# Sequence changes in a nanobody against a GIY-YIG domain-containing protein

The target was a GIY-YIG domain-containing protein.

Target sequence: MGAAHRNERPSKRSERAPWVVYILRCADDTLYTGATNDLERRLIAHSKGRGAAYTRSRLPVDVVHCEVVGERGAALRRELEIKRLTRAEKLELARRSKG

Starting nanobody sequence (both chains are numbered sequentially): QVQLQESGGGLVQPGGSLRLSCAASGFTVGDASMNWVRQAPGEGREWVSSISPGTGSTYYADSVKGRFTIARDNVKNTLYLLMDSLKSDDTAVYYCARLNPYTGTSYYGFFSWGQGTQVTVSS

Computed backbone of the complex, before any changes:
Amino acid sequence: MGAAHRNERPSKRSERAPWVVYILRCADDTLYTGATNDLERRLIAHSKGRGAAYTRSRLPVDVVHCEVVGERGAALRRELEIKRLTRAEKLELARRSKG
Amino acid sequence: QVQLQESGGGLVQPGGSLRLSCAASGFTVGDASMNWVRQAPGEGREWVSSISPGTGSTYYADSVKGRFTIARDNVKNTLYLLMDSLKSDDTAVYYCARLNPYTGTSYYGFFSWGQGTQVTVSS
Repeated sequence: MGAAHRNERPSKRSERAPWVVYILRCADDTLYTGATNDLERRLIAHSKGRGAAYTRSRLPVDVVHCEVVGERGAALRRELEIKRLTRAEKLELARRSKG
Repeated sequence: QVQLQESGGGLVQPGGSLRLSCAASGFTVGDASMNWVRQAPGEGREWVSSISPGTGSTYYADSVKGRFTIARDNVKNTLYLLMDSLKSDDTAVYYCARLNPYTGTSYYGFFSWGQGTQVTVSS
């Protein structure tokens, strides 16, 4: 578990967290792609069955890929790009993320 | 294991330029979401820029768009940040960060971090 710092909210124009795009592997071995500007909250929601209808019926889920994109519009476009990849291509992204 | 070492920081006048480098080992920079994150004194961390794995699409915070450029060199396994038109608000420690969802349970726990390099823009 990483060390938590006593961070307060930023006071500048950059107070918003950047949007990210992520891939979850579901219990039935299917893949779910999503985008969010609050990854921690979104992952907790998925794990508790409050994230999406697709993942709720396929718990547990694991994050296998994540990318920082910054802006919402760019994140939605990247999310669509990833959704159009084949399963093999999505798995290759996940494999590379593992290291 | 995974190591990230930033360099290239320094003292520069407003309007000046710097190029930051981040030498990486233990993984291939082209396979990961690579990021620059900065932290000014007494502030929280601020995401600056990222480059996507594979295709190399680049993204920037509004505060740096048009002034900063992220790039990578997969042969040297190095990430770069070219900073132009520097302002006093850009003064911070700049960190190279690799996003790996397998390594943590919180947003900043997903990152492997370098030690940082200081950039100081003085008027």

All structures and binding effects described here were computed, and none were measured.

## 1. S33T/P101I/Y102F

Predicted binding was weaker for S33T/P101I/Y102F than for the starting sequence, which remained the parent. The nanobody adopted a different pose, and T33 lacked the serine's hydrogen bond to the backbone of target V68. I101 kept much of the proline's packing, but F102 left target V64, S97 and K98 to lie against D62 and form a main-chain hydrogen bond with V63. The loss could not be assigned to any one change.

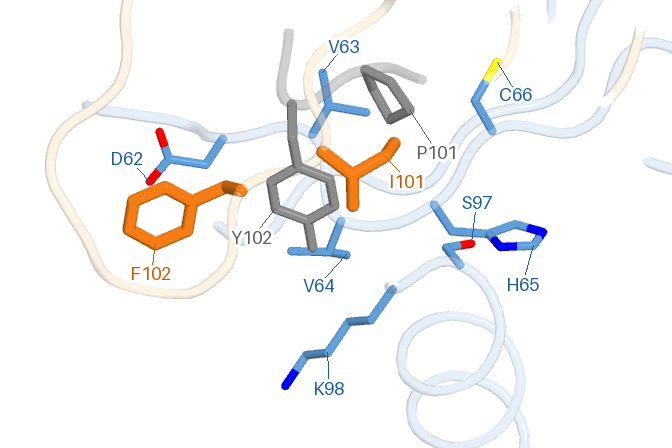
P101I and Y102F, with old side chains in gray, new ones in orange, and target D62 to C66, S97 and K98 in blue. Dashes in these pictures mark polar contacts in a single prediction; a bond that most other predictions lack is treated as absent in the text.

## 2. S50I

The modelled interface deteriorated sharply with S50I. Binder S50 had rested against target V68 and hydrogen-bonded to its backbone, whereas the mutant had no reliable pose. Isoleucine cannot make that side-chain bond and was probably too bulky so close to the target strand.

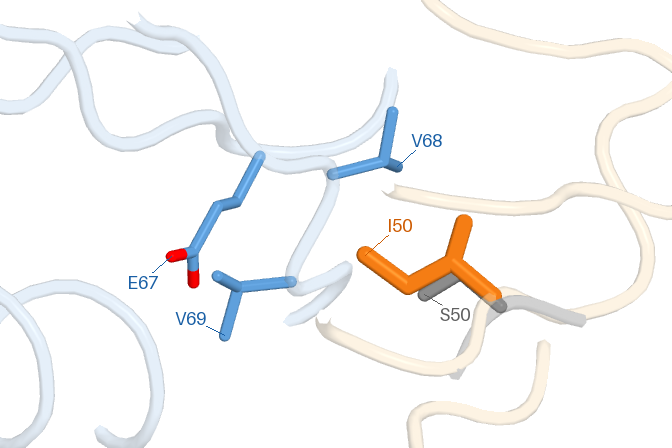
S50I superimposed on the parent pose, with target E67, V68 and V69.

## 3. R98W

R98W left predicted affinity about the same and was not kept. The arginine's hydrogen bond to the backbone of target S97 disappeared, and tryptophan found no lasting partner. Binder D31 also lost its salt bridge to target R96, and binder L99 its contact with target E67. The contacts did not explain why these losses were tolerated.

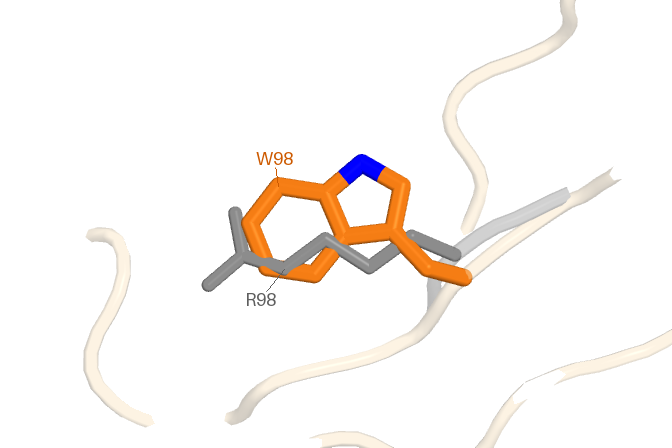
R98W, with the parent nanobody superimposed on the mutant pose and no target residue near enough to show.

## 4. T55S

The T55S mutant matched the parent sequence in predicted binding and did not replace it. Neither side chain at this CDR2 position engaged the target consistently, so removing a methyl group presumably mattered little.

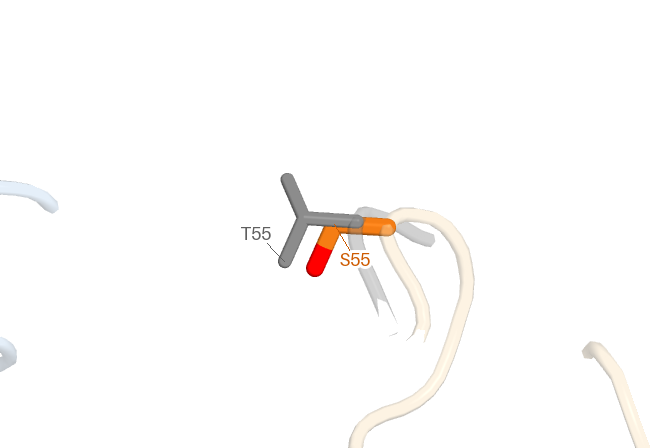
T55S, with no target residue near enough to show.

## 5. S33L

S33L was expected to reduce affinity greatly. Binder S33 had hydrogen-bonded to the backbone of target V68, and with leucine the nanobody could not be placed with confidence. Threonine had also lost this bond in mutant 1, alongside other changes, suggesting that the site needed both a hydroxyl and a very small side chain.

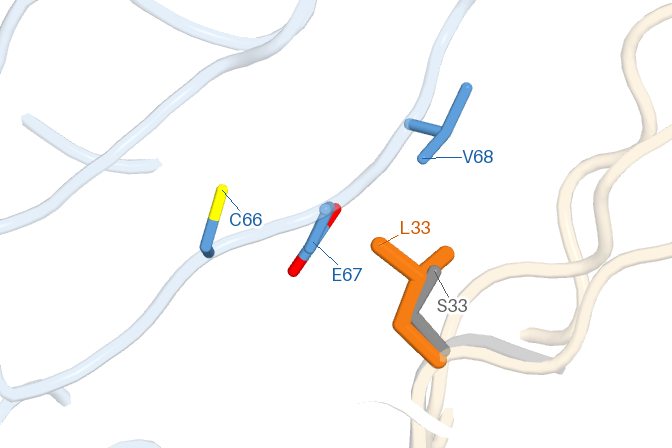
S33L superimposed on the parent pose, with target C66, E67 and V68.

## 6. D31N/S106E/Y108S

Predicted affinity was lower for D31N/S106E/Y108S. Neutral N31 gave up the aspartate's salt bridge with target R96 and lay against G99 instead. E106 lost the serine's marginal contact with target E40, a residue of like charge, and binder position 108 stayed unengaged. The pose shifted, also breaking the salt bridge from binder K65 to target E71. Poorer charge pairing was a plausible cause, although the changes were not tested separately.

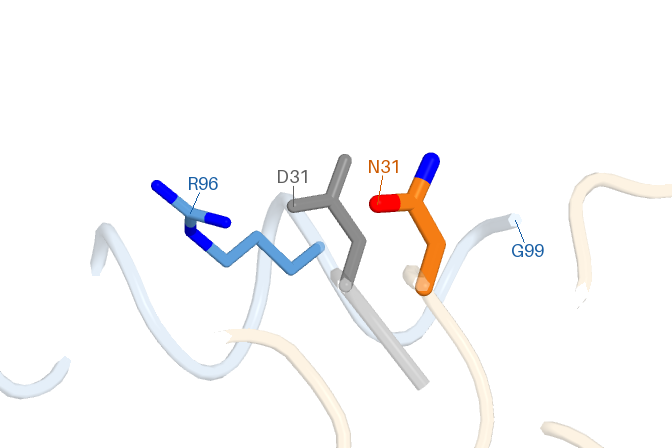
D31N, with target R96 and G99.

## 7. S50L

With S50L, predicted binding was much weaker, and no dependable pose emerged. Like isoleucine, leucine removed the hydroxyl that bonded to the backbone of target V68. Moving the branch point farther along the side chain brought no rescue.

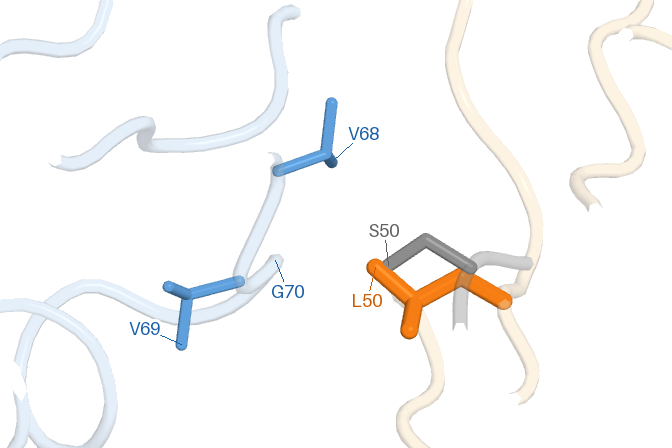
S50L, with target V68, V69 and G70.

## 8. S106Y

The modelled interface improved with S106Y, and this mutant became the parent sequence. Serine had only grazed target E40, whereas tyrosine packed against this helix residue. Binder F110 moved from target L43 to V63, and binder Y102 lost its hydrogen bond to the backbone of target V64. The reach and broad surface of the aromatic ring probably outweighed those losses.

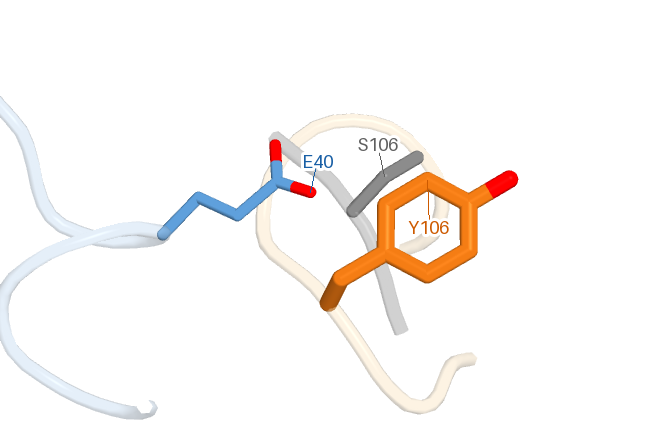
S106Y, with target E40.

## 9. Y59Q

The modelled interaction became far weaker with Y59Q. Binder Y59 had covered target V69 and A74, and the mutant yielded no trustworthy pose. Flexible, polar glutamine was probably a poor substitute for a flat ring on this nonpolar patch.

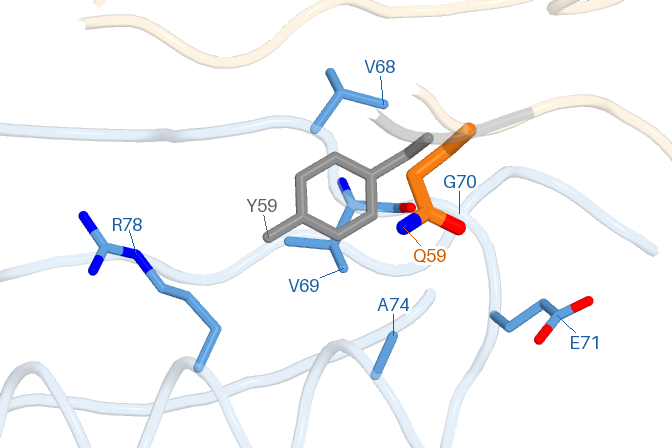
Y59Q, with target V68 to E71, A74 and R78.

## 10. F111W

Predicted affinity was essentially unchanged by F111W, and the parent sequence was retained. The larger ring turned a glancing contact with target V68 into fuller packing. As the pose shifted, binder Y102 regained its hydrogen bond to target V64, while binder Y107 left target V20. Gains and losses may have cancelled.

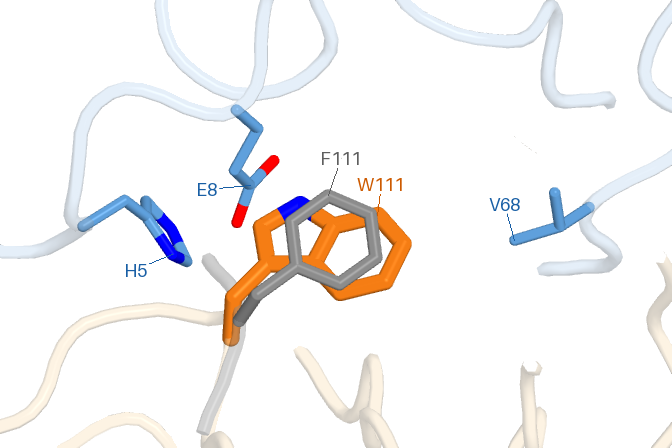
F111W, with the parent nanobody superimposed on the mutant pose and target H5, E8 and V68 shown.

## 11. S50M

S50M gave a much lower predicted affinity. Even unbranched, flexible methionine left the nanobody without a reliable pose. All three larger, nonpolar replacements thus pointed to a need for a small hydrogen-bonding residue beside the backbone of target V68.

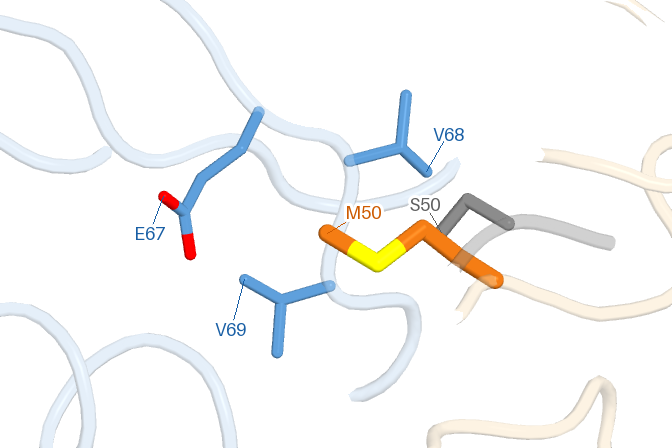
S50M superimposed on the parent pose, with target E67, V68 and V69.

## 12. N100D

N100D weakened predicted binding. Asparagine had lightly touched target S97 and K98, but aspartate held no contact, despite its potential attraction to lysine. In the shifted pose, binder Y107 left target V20 and L39, although other CDR3 contacts formed. The effect may have been indirect, acting through the shape of the loop.

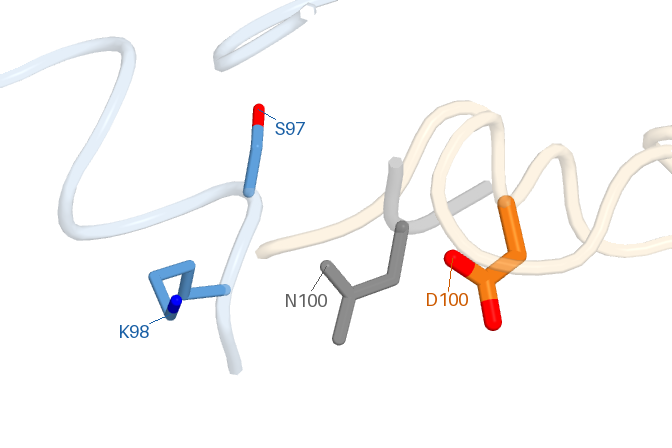
N100D, with target S97 and K98.

## 13. Y102F

On its own, Y102F was expected to reduce affinity. Tyrosine had packed against target V64 and K98, whereas phenylalanine only brushed V63. The pose shifted, and binder D31, P53 and Y59 lost packing against target R96, E67 and A74, respectively. The hydroxyl appeared to help seat the ring, even though the parent sequence lacked the earlier hydrogen bond to target V64. The same change may have contributed to the loss in mutant 1.

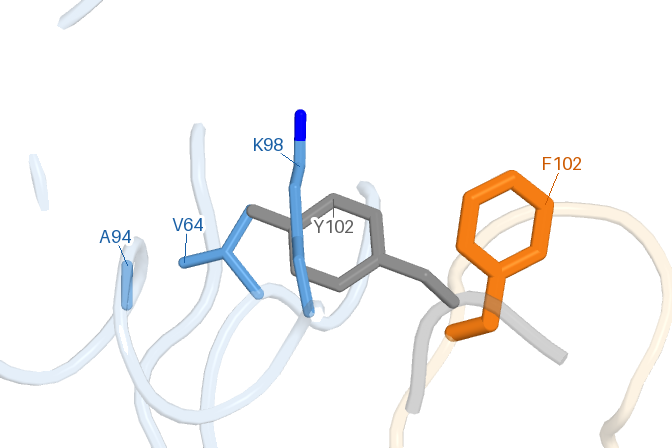
Y102F, with target V64, A94 and K98.

## 14. G56D/Y107N/F110R

The modelled interface deteriorated with G56D/Y107N/F110R. Binder Y107 had lain against target V20 and L39, and binder F110 against target V63. After a shift in pose, N107 merely skimmed target A17 and D38, and R110 target L39 and L43. Binder position 56 remained out of contact. Replacing aromatic rings with polar or charged groups beside a hydrophobic surface was the likely cost, but no change was isolated.

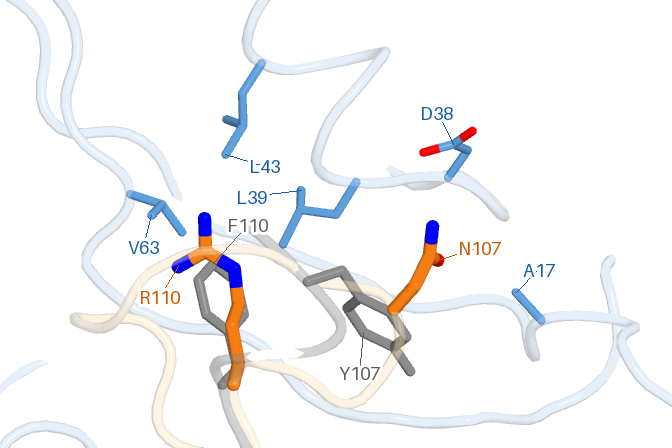
Y107N and F110R, with the parent nanobody superimposed on the mutant pose and target A17, D38, L39, L43 and V63 shown.

## 15. G54I/L99P/T105S

Predicted binding was stronger for G54I/L99P/T105S, which became the new parent sequence. I54 packed against target R96, which glycine had scarcely reached. P99 kept the leucine's contact with target C66 but not E67, and binder position 105 stayed unengaged.

The pose shifted, so that binder Y102 gained a main-chain hydrogen bond with target V63 and packing against A94. Binder Y106 reached target L43, while binder Y107 left target V20 and L39. Isoleucine may have covered the aliphatic part of the arginine, and proline may have stiffened CDR3, but their contributions could not be separated.

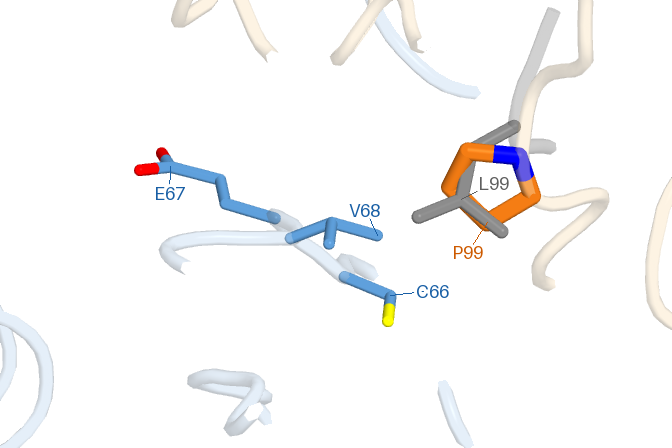
L99P, with target C66, E67 and V68.

## 16. F111W

In the new parent sequence, F111W lowered predicted affinity. Either ring packed against target V68, but binder Y102 lost its packing against target A94, as did binder Y107 against target E40. Because this change had been neutral in mutant 10, the rearranged CDR3 may have had less room for the extra bulk.

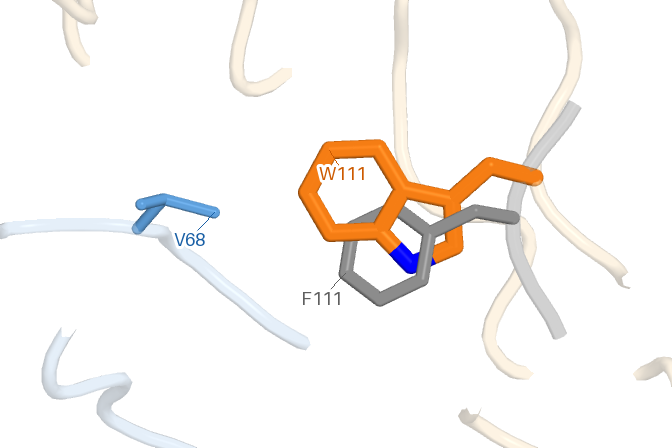
F111W, with target V68.

## 17. F110L

F110L made little difference to predicted binding and was not carried forward. Phenylalanine had contacted target L39, V63 and C66, whereas leucine met L39 and E40 in a shifted pose. Binder Y106 lost its packing against target L43 and V63. A smaller hydrophobic side chain apparently sufficed here.

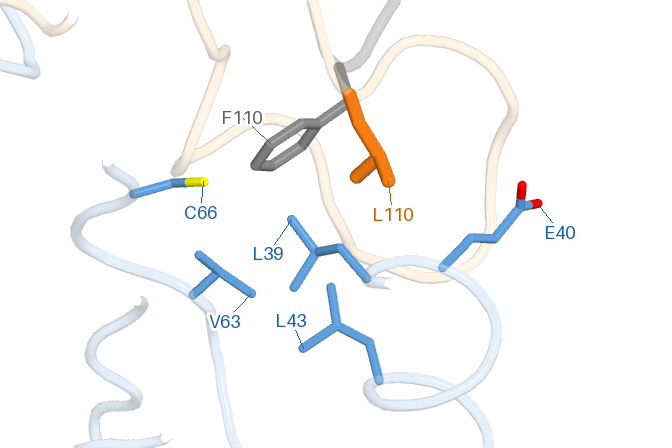
F110L, with target L39, E40, L43, V63 and C66.

## Final sequence and design preferences

The best design was mutant 15, which carried G54I/L99P/T105S/S106Y relative to the start. Its predicted binding was far stronger than that of the starting sequence, and its interface was modelled with confidence.

Final sequence: QVQLQESGGGLVQPGGSLRLSCAASGFTVGDASMNWVRQAPGEGREWVSSISPITGSTYYADSVKGRFTIARDNVKNTLYLLMDSLKSDDTAVYYCARPNPYTGSYYYGFFSWGQGTQVTVSS

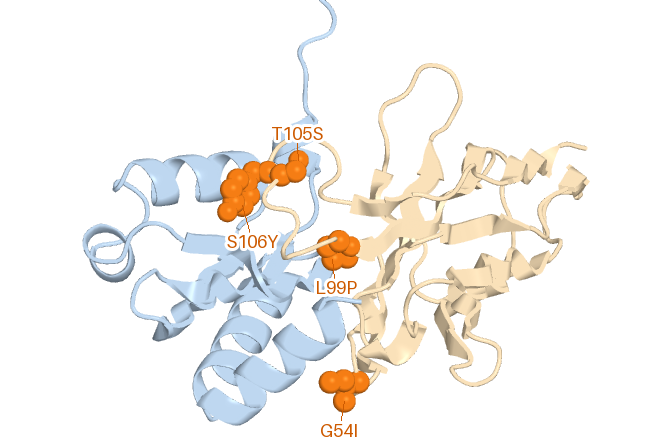
The final complex, with the target in pale blue, the nanobody in pale orange and side chains that differ from the start as orange spheres.

The predictions favored a binder that met the backbone of target V68 with small hydroxyl side chains, S33 and S50, and covered target V69 and A74 with aromatic Y59. Binder N35, W47 and F111 also surrounded target V68. Salt bridges joined binder D31, E46 and K65 to target R96, R16 and E71, respectively, although their individual value was not established.

In CDR3, the predictions favored Y102 with its hydroxyl near target V64, A94 and K98, and tyrosine over serine at 106, facing the target helix that bears E40 and L43. Either phenylalanine or leucine suited binder position 110. Binder I54 and P99 were favored as part of a set with S105.

The changes most clearly to avoid were larger nonpolar residues at binder positions 33 and 50, and glutamine at 59. The predictions also disfavored aspartate at 100, phenylalanine at 102, tryptophan at 111 in the final loop, and combinations that removed the charge at 31 or replaced the rings at 107 and 110 with polar groups.